The YbbR-like domain-containing protein from Aquificota poses an awkward chemical problem. The site is built from strands and loops in which prolines and aromatic rings lie among charged side chains, many of them acidic. A binder has to cover the nonpolar patches while leaving the neighboring polar groups with partners or access to water.

The target sequence: MPEFLTRNWLEKVVSLLLAVLLWVYVTGQEKSEMSFTVPLELTNIPPDMEIVNEPPGYITIRVRGNSHILTNIKPGKIKVVLDLSHLKEGKNTFTVSRGAVILPRGLVVTKVNPTTVIIKAEKVVERKATVILKARGLRKRWRVSLDPPLVTIQGVKSQIKRVRIVKTQELDLTNTNLEPGKTLKRVVELIPPGKGIYLFPDRVTVMIENPAEEGNAP

The starting design, a helical minibinder of 94 residues: EKKFTLRQLLRRVYMYGERFNDYLKKAKKKGPKNNEKFLDLLKSYLDEFKKYLKMFKEKVKEKGEDIVNVERFEKMLERMVKRYRRFKKKVKKQ

Predicted starting complex, target first:
């Protein structure tokens, strides 16, 4: 028995070493693939543009790499980012490339779904609109002025192109006494003419004057 | 980065506030089955609101003009954060 062990010890050592090296090689080559559903981030949207369609909120990606790294990825370390700095009016087609995926080092994207994202954009434009007072109980004698009489409206081009006026919230003056020669000031909010249309300012000052009586003019 | 005007920043603040409110209503209507997806979208809209509000406050401070009540939008943000946390708690406990 001892001679058998000592006689072939070199072969036994070499065999053990090769088995260890093979085991290390096989274990160190272990690659896995995992699928992740991650948020699609749209960045650098030009200030004068608005996205008017509903692009996908999520992208499914398949990632290959070391199994230990894959199983220990923290949420938020993987995301898909599209740079919209060159967004053009109308239909834009973006390919979700491997470069759009933010990954830890040592991982490779093998699949992206969807591979194409369609972004429809419109120009956001500004227009002046005339403020129209809506009031209840306004006396015929009273003089009305608005400050400001014009406001800036902002919205997508197709939406505000025909908008010329903006109405106020209803101002109730039925129980208001305004003596001759006196002026009344009220701050009134404006009604946006449509969803996605914003007003600057979004309120105006209404000045209501009851003119002095003219009974003694020469 | 592109330069924003005060009105463009305020538009972005309003837009993401509206999207947050609309999606929160949709999430409550649909029930718990889709709440995880709505939670992520709500978070993204909240984060965009915070981003543009920060940029807006910095630009208002830079210009030294205060025509718009910044405190109003900060209170909007506080309400949005509370509603998000409440919804998040409900989703994770259900």
């Amino acid at each position: 028995m001892p001679e058998f062990l000592t006689r072939n010890w070199l072969e036994k050592v070499v065999s053990l070493l090769l088995a260890v090296l093979l085991w290390v090689y096989v274990t160190g080559q272990e690659k896995s693939e995992m699928s992740f559903t991650v948020p699609l981030e749209l960045t650098n949207i030009p200030p004068d543009m608005e996205i008017v369609n509903e692009p996908p909120g999520y992208i499914t990606i398949r990632v290959r790499g070391n199994s230990h790294i894959l199983t220990n990825i923290k949420p938020g370390k993987i995301k898909v980012v599209l740079d919209l700095s060159h967004l053009k009016e109308g239909k834009n087609t973006f390919t979700v490339s491997r470069g759009a995926v933010i990954l830890p080092r040592g991982l490779v994207v093998t699949k992206v779904n969807p591979t194409t994202v369609i972004i429809k954009a419109e120009k956001v434009v500004e227009r002046k609109a005339t403020v129209i007072l809506k009031a209840r109980g306004l006396r015929k004698r009273w003089r009305v002025s608005l400050d400001p009489p014009l406001v800036t409206i902002q919205g997508v081009k197709s939406q505000i192109k025909r908008v010329r006026i903006v109405k106020t919230q209803e101002l109730d003056l039925t129980n208001t006494n305004l003596e001759p020669g006196k002026t009344l000031k009220r701050v009134v909010e404006l009604i946006p003419p449509g969803k996605g249309i914003y007003l600057f300012p979004d309120r105006v000052t209404v000045m209501i004057e009851n003119p002095a009586e003219e009974g003694n003019a020469p | 980065e592109k330069k924003f005007t005060l009105r463009q920043l305020l538009r972005r603040v309003y837009m993401y506030g509206e999207r947050f409110n609309d999606y929160l209503k949709k999430a409550k209507k649909k029930g718990p089955k889709n709440n995880e997806k709505f939670l992520d979208l709500l978070k993204s809209y909240l984060d965009e609101f915070k981003k543009y509000l920060k940029m807006f406050k910095e630009k208002v401070k830079e210009k030294g003009e205060d025509i718009v009540n910044v405190e109003r939008f900060e209170k909007m943000l506080e309400r949005m954060v509370k509603r998000y946390r409440r919804f998040k708690k409900k989703v994770k406990k259900q």

None of these binders has been made or assayed, so every structure and binding effect here is a prediction.

At the start, the binder's N-terminal loop rests on target P47, and helix 1 runs past target E50, Y198 and F200. Helix 2 meets target Y58, and helix 3 reaches target D202. Each step makes one or more replacements in the parent sequence, the best design up to that point.

## Step 1: positions 8, 11 and 36

Q8I+R11K+E36I appears strongly detrimental to predicted binding. No reliable pose emerges. In the parent, binder Q8 lies on target P47 and E36 has no steady partner, while R11 forms a salt bridge with target E50 and hydrogen-bonds to the backbone of Q154 and G196. Lysine keeps the charge but lacks arginine's flat, multi-donor head. That is a plausible cause, though the replacements cannot be separated.

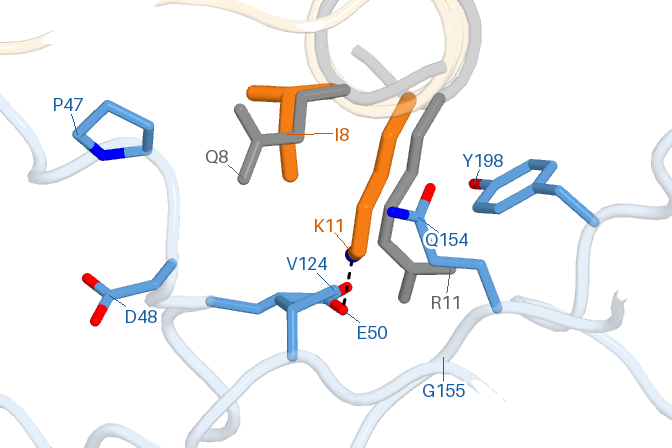
R11K and Q8I near target P47, E50, Q154 and Y198, with old side chains gray, new ones orange and target residues blue. Each close-up shows one of several predicted models, with close polar atoms joined by dashes; a bond that most other predictions lack is treated as absent in the text.

## Step 2: positions 14, 18 and 37

Y14K+E18M+K37Y, compared with the parent sequence, produces roughly equivalent predicted binding. Binder positions 14 and 18 both let go of target Y198. Position 37 leaves target Y58, and its new tyrosine hydrogen-bonds to the backbone of target T37 and leans on P75. The pose is different, so this says little about each residue's worth in the original arrangement. The parent stays.

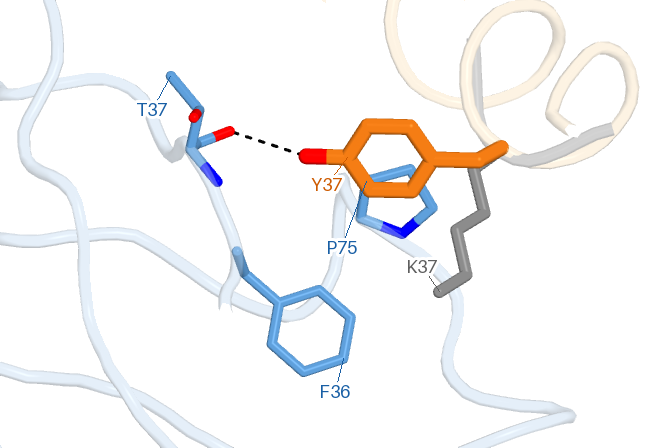
K37Y near target F36, T37 and P75, with the old binder laid onto the new pose.

## Step 3: positions 2, 7 and 11

The binder is changed by K2D+R7A+R11F, and a severe impairment of binding is predicted. Again there is no dependable pose. The parent's K2 touches target P47, while R7 and R11 pair with target E126 and E50. Neither alanine nor phenylalanine can form those salt bridges, and stripping positive charge from a face that meets acidic residues probably contributes.

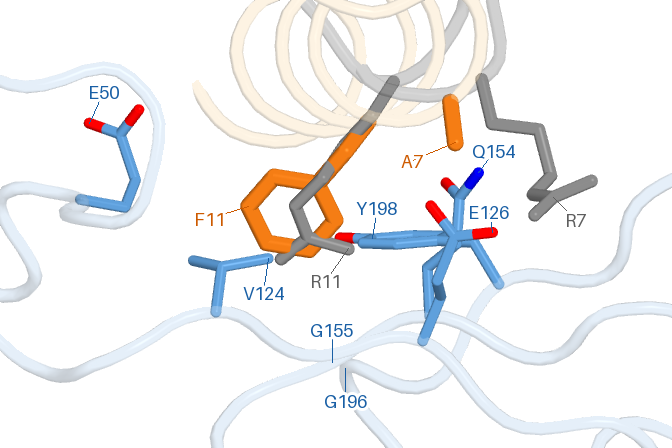
R11F and R7A near target E50, V124, E126 and Y198.

## Step 4: positions 7, 36 and 44

R7K+E36K+S44L appears beneficial to predicted binding. Binder K7 keeps the salt bridge to target E126 and the contact with F200, though not T152, and K36 only grazes target P75. Where serine had no steady partner, L44 packs against target E41, and binder K37 and D40 now reach target T37 and P39. Better seating of helix 2 may outweigh the hydrogen bonds lost by binder R11 and E18. All three replacements are carried forward.

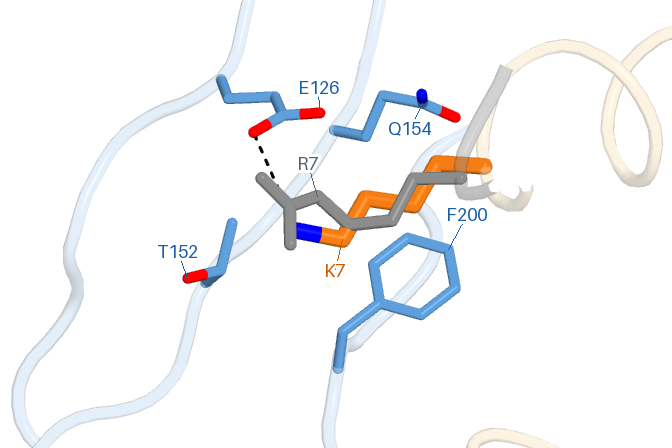
R7K near target E126, T152, Q154 and F200.

## Step 5: position 4

F4L, set against the parent sequence, produces looser binding in the model. Leucine still touches target P47, but binder R12 loses its packing on target I45 and its hydrogen bond to the P46 backbone. New helix 3 contacts with target D202 and R203 do not compensate. Aromatic rings stack well on proline, so phenylalanine may steady this end of the interface better. F4 stays.

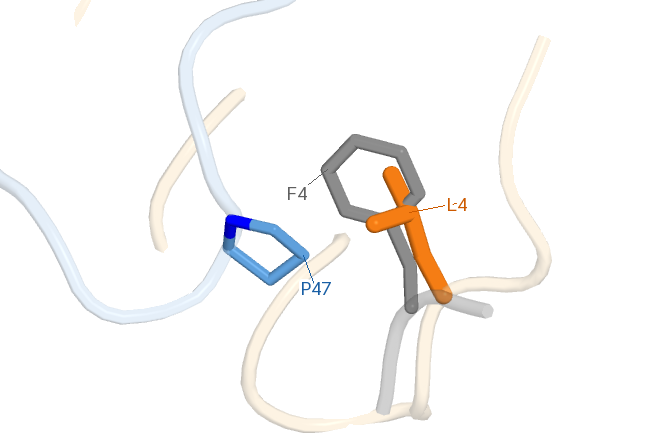
F4L beside target P47.

## Step 6: position 36

The binder is changed by K36R, with no net effect predicted for binding. The faint contact with target P75 disappears, while binder R11 regains target Q154 and R72 pairs with target D202. Position 36 seems too peripheral for the choice of basic residue to matter, and lysine remains.

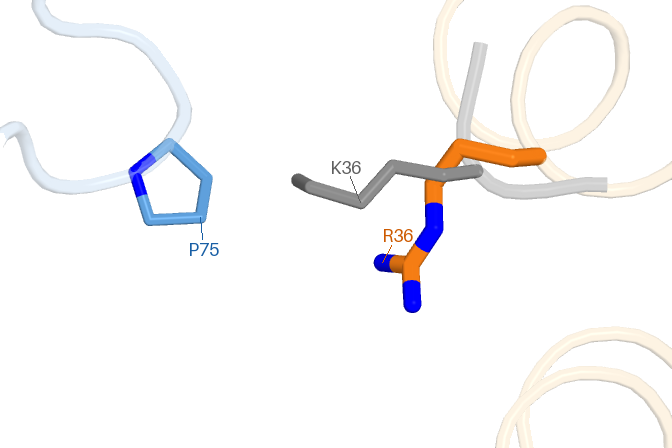
K36R near target P75.

## Step 7: positions 2, 4 and 12

K2F+F4V+R12S appears highly detrimental to predicted binding. No pose can be trusted. All three parent residues address one target loop: binder K2 and F4 cover P47, while R12 lies on I45 and hydrogen-bonds to the backbone of I45 and P46. Serine is too short to do the same, and valine offers no ring, so this loop probably loses several supports at once.

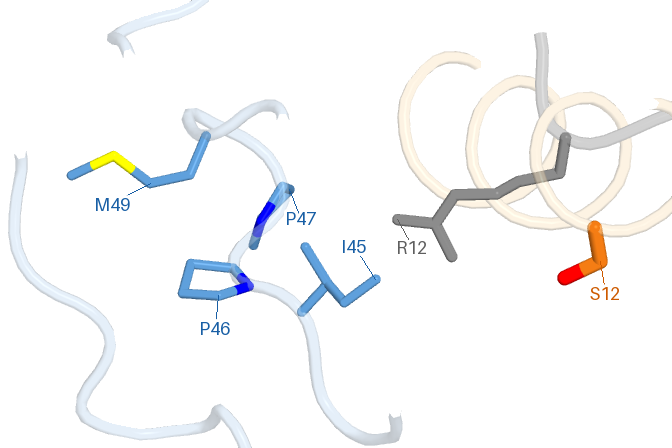
R12S near target I45, P46, P47 and M49.

## Step 8: position 8

Q8D, compared with the parent sequence, produces tighter predicted binding. Aspartate keeps the contact with target P47 and adds a hydrogen bond to Q154. Binder R11 trades its bond to the target G196 backbone for one to P47 and packs on E50. A short acceptor seems well placed here, and it may also help orient R11 one helical turn away. D8 joins the parent.

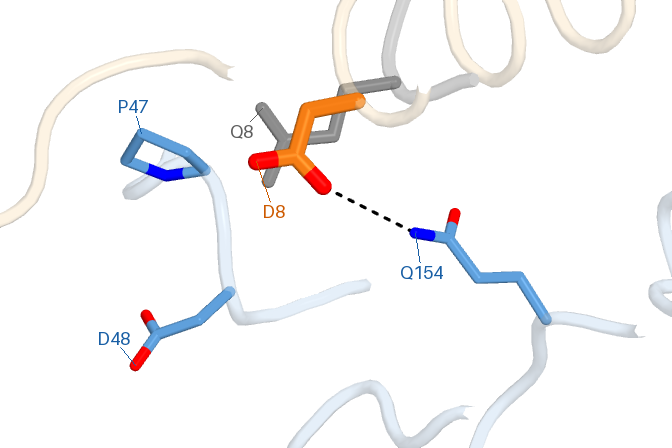
Q8D near target P47, D48 and Q154.

## Step 9: positions 7, 8 and 48

The binder is changed by K7L+D8P+E48A, and the predicted result is a large impairment. L7 still touches target F200 but cannot pair with E126. P8 gives up the bond to target Q154 and, lacking an amide hydrogen, may disturb helix 1. Binder R12 also loses contacts with target M49 and E50. Removing binder E48 from beside target E41 should relieve repulsion, but does not rescue the set.

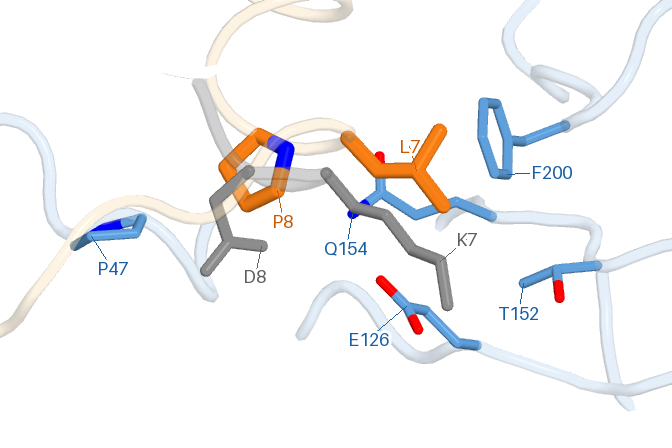
K7L and D8P near target P47, E126, Q154 and F200.

## Step 10: position 4

F4W appears inconsequential for predicted binding. Tryptophan rests on target P47 as phenylalanine does. Taken with the leucine result, this suggests that an aromatic face is useful and a bigger one adds nothing. F4 is retained.

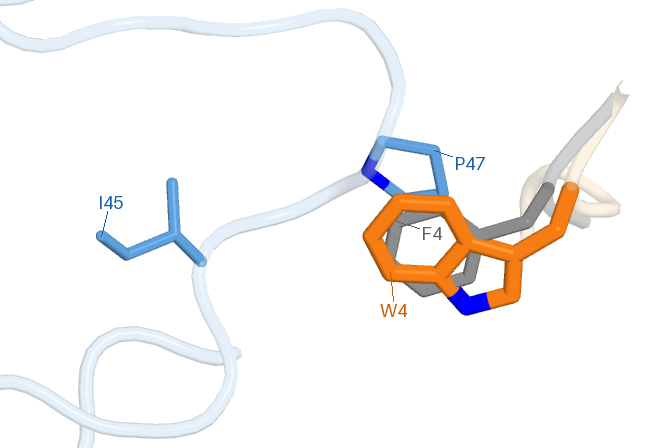
F4W near target I45 and P47.

## Step 11: positions 3, 38 and 72

K3E+F38M+R72A, relative to the parent sequence, produces much looser predicted binding. Binder position 3 only brushes target P47 before and after, and position 38 loses a marginal contact with target Y58. The clearest direct loss is the salt bridge from binder R72 to target D202. Binder K37 also leaves target T37 and Y58, so the damage may be shared between helices 2 and 3.

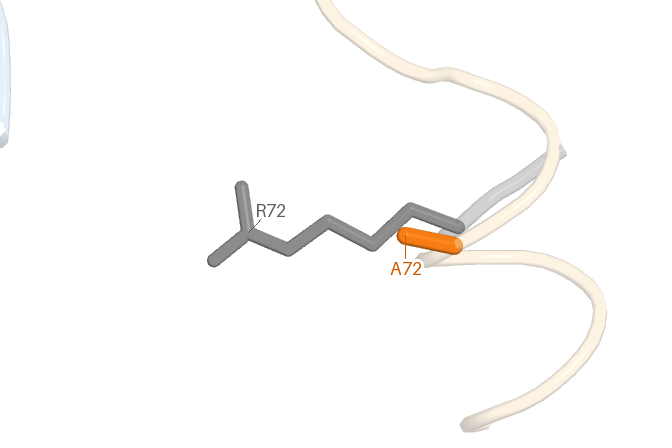
R72A, with the old binder laid onto the new pose and no target residue close enough to be drawn.

## Step 12: position 40

The binder is changed by D40A, and impaired binding is predicted. Aspartate lies on target P39, whereas alanine settles against G57 and Y58. Binder K37 loses target T37, and L44 loses target E41. In this parent, the smaller side chain apparently lets helix 2 slip from its seat, and D40 stays.

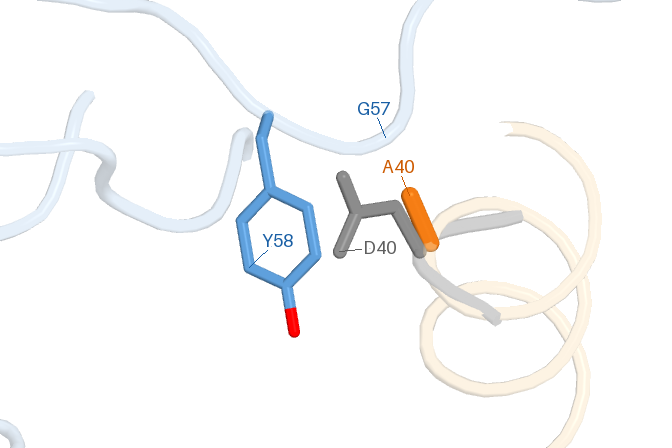
D40A near target G57 and Y58, with the old binder laid onto the new pose.

## Step 13: positions 7, 37 and 83

K7L+K37L+R83K appears inconsequential for predicted binding. Binder L7 loses the salt bridge to target E126 but packs on T152, Q154 and F200. Binder L37 reproduces the lysine's contacts with target T37 and Y58, and position 83 stays off the interface. Positions 7 and 37 therefore seem able to work without a charge, which makes K7L alone an unlikely explanation for step 9. The parent is unchanged.

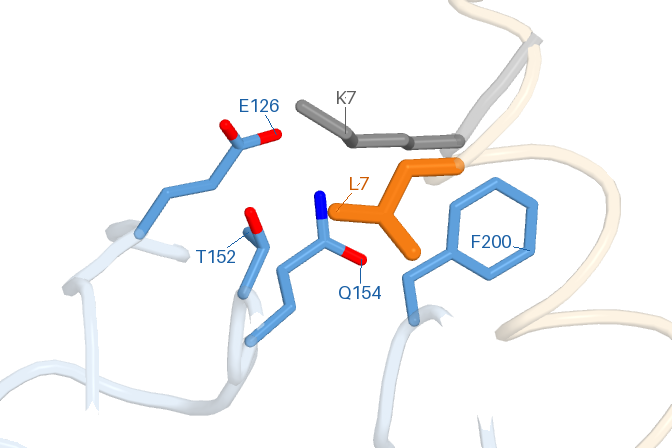
K7L near target E126, T152, Q154 and F200.

## Step 14: positions 15, 37 and 40

M15I+K37L+D40A, compared with the parent sequence, produces tighter binding in the model. Binder I15 keeps target E50 and adds Y198. Binder L37 spreads across target T37, V38, P39 and Y58, while A40 and L41 lie on target P39. The bridge from binder K7 to target E126 lapses.

Alanine at position 40, unfavorable alone, now stays on the proline. Leucine and alanine may form a nonpolar patch that works as a unit, although I15 could equally account for the gain. All three enter the parent.

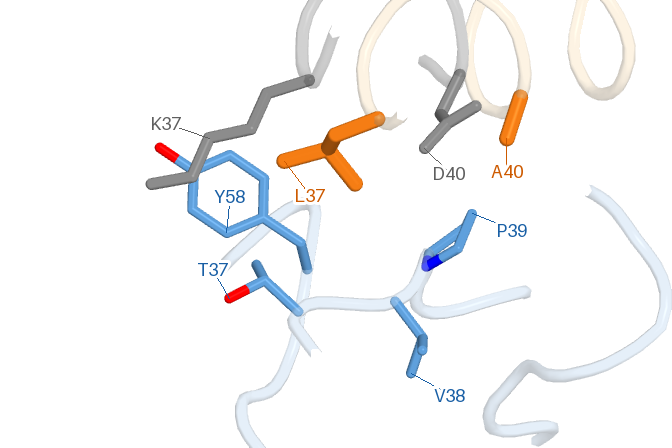
K37L and D40A near target T37, V38, P39 and Y58.

## Step 15: position 4

The binder is changed by F4W, now in the new parent, and no net effect on binding is predicted. Either ring covers target P47, so the extra surface again seems to go unused. Phenylalanine stays.

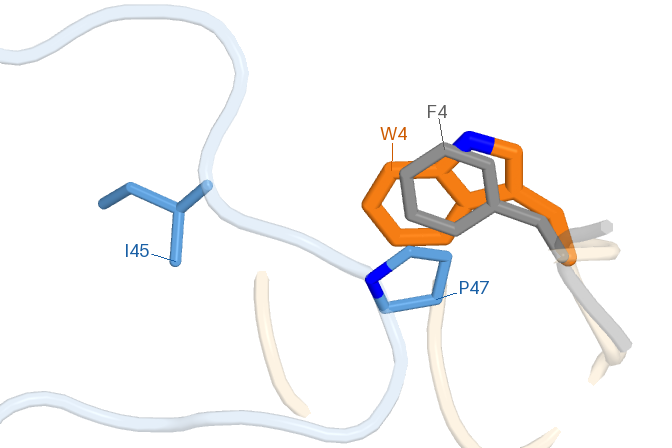
F4W beside target I45 and P47.

## Step 16: positions 4, 23 and 72

F4M+Y23R+R72N appears strongly detrimental to predicted binding. Binder M4 touches target P47 without a ring, and N72 loses both the salt bridge to target D202 and the packing on R203. Binder R23 trades a faint contact with target G57 for a salt bridge to E54, while binder L37 and L41 lose target V38 and P39, respectively. The new charge pair does not seem to repay these losses.

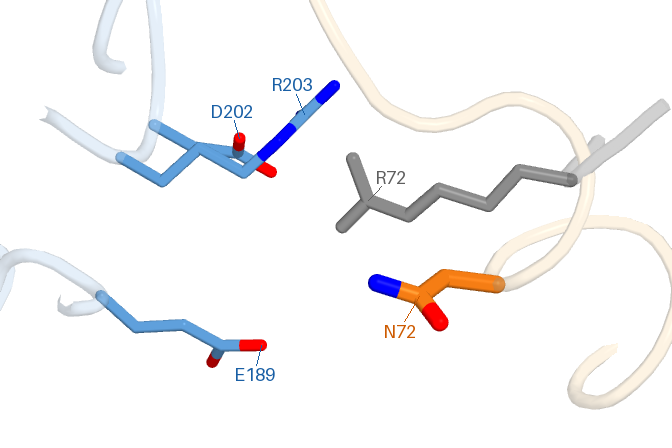
R72N near target E189, D202 and R203.

## Step 17: positions 7, 22 and 30

K7Y+D22E+K30R, set against the parent sequence, produces far looser predicted binding. Locally each looks attractive. Binder Y7 hydrogen-bonds to target T152 and keeps F200, E22 exchanges a marginal contact with target K195 for a bond to Y198, and the previously idle position 30 pairs with target E54. But the pose shifts, binder R11 and R12 stop packing on target E50, and R12 loses the M49 backbone. Those central contacts probably matter more.

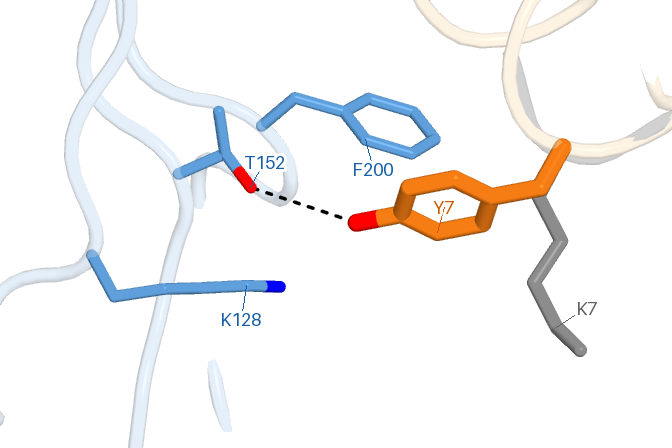
K7Y near target K128, T152 and F200, with the old binder laid onto the new pose.

## Step 18: positions 8, 11 and 44

The binder is changed by D8M+R11Q+L44R, and what follows in the prediction is a large impairment. Binder M8 keeps target P47 but loses the bond to Q154. Q11 still touches target Q154 and Y198, but without arginine's hydrogen bonds or its salt bridge to E50. Binder R44 leaves target E41 for the backbone of target L40, P55 and P56, and the pose shifts. Dismantling the polar network of helix 1 is a likely cause, though it is not isolated.

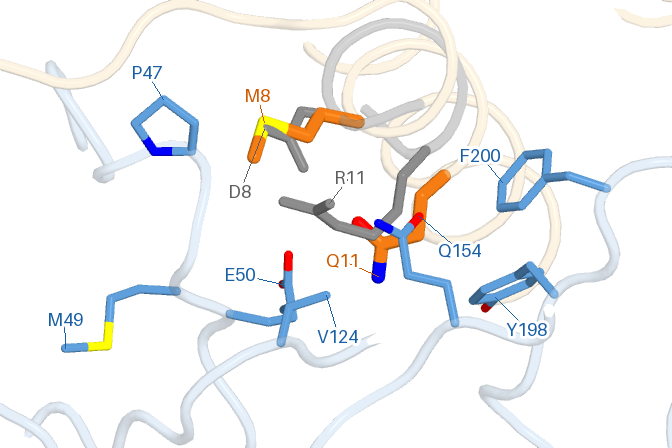
R11Q and D8M near target P47, E50, Q154 and Y198.

## What this target wants

The best design comes from step 14 and carries R7K+Q8D+M15I+E36K+K37L+D40A+S44L. It is predicted to bind far better than the start, with a confidently modelled interface.

Its sequence: EKKFTLKDLLRRVYIYGERFNDYLKKAKKKGPKNNKLFLALLKLYLDEFKKYLKMFKEKVKEKGEDIVNVERFEKMLERMVKRYRRFKKKVKKQ

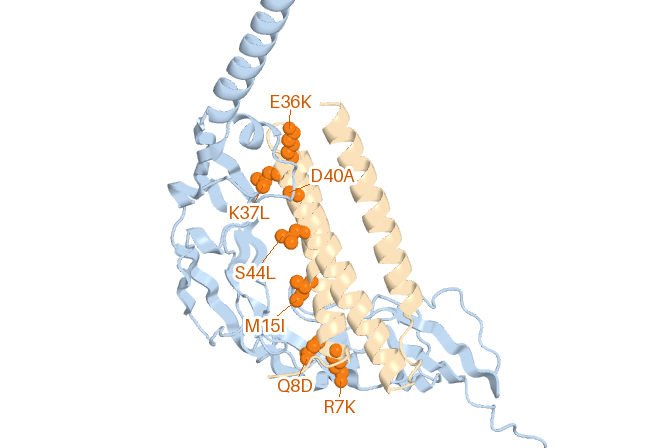
The whole final complex, with the target pale blue, the binder pale orange and side chains that differ from the start as orange spheres.

The predictions favor a polar core on helix 1. Binder R11 and R12 pair with target E50 and hydrogen-bond to the backbone of the stretch from I45 to M49, while a short acceptor, D8, meets target Q154. Binder R72 holds target D202 from helix 3. Every variant lacking one of these arginines fares much worse, although always alongside other replacements.

Around that core, the models favor close packing. Binder position 4 needs an aromatic ring on target P47, and phenylalanine suffices. Lysine or leucine serves at position 7 against target F200, and binder Y14, I15 and E18 surround target Y198. On helix 2, the preferred face is nonpolar, with binder L37, A40, L41 and L44 along the target strand from T37 to E41. Alanine at position 40 is favored only in company with L37 and I15.

The predictions argue against removing the arginines, losing the ring at position 4, or using combinations that put proline in helix 1. Peripheral salt bridges, such as those to target E54, appear to be a poor trade when contacts at target E50 or along helix 2 are lost.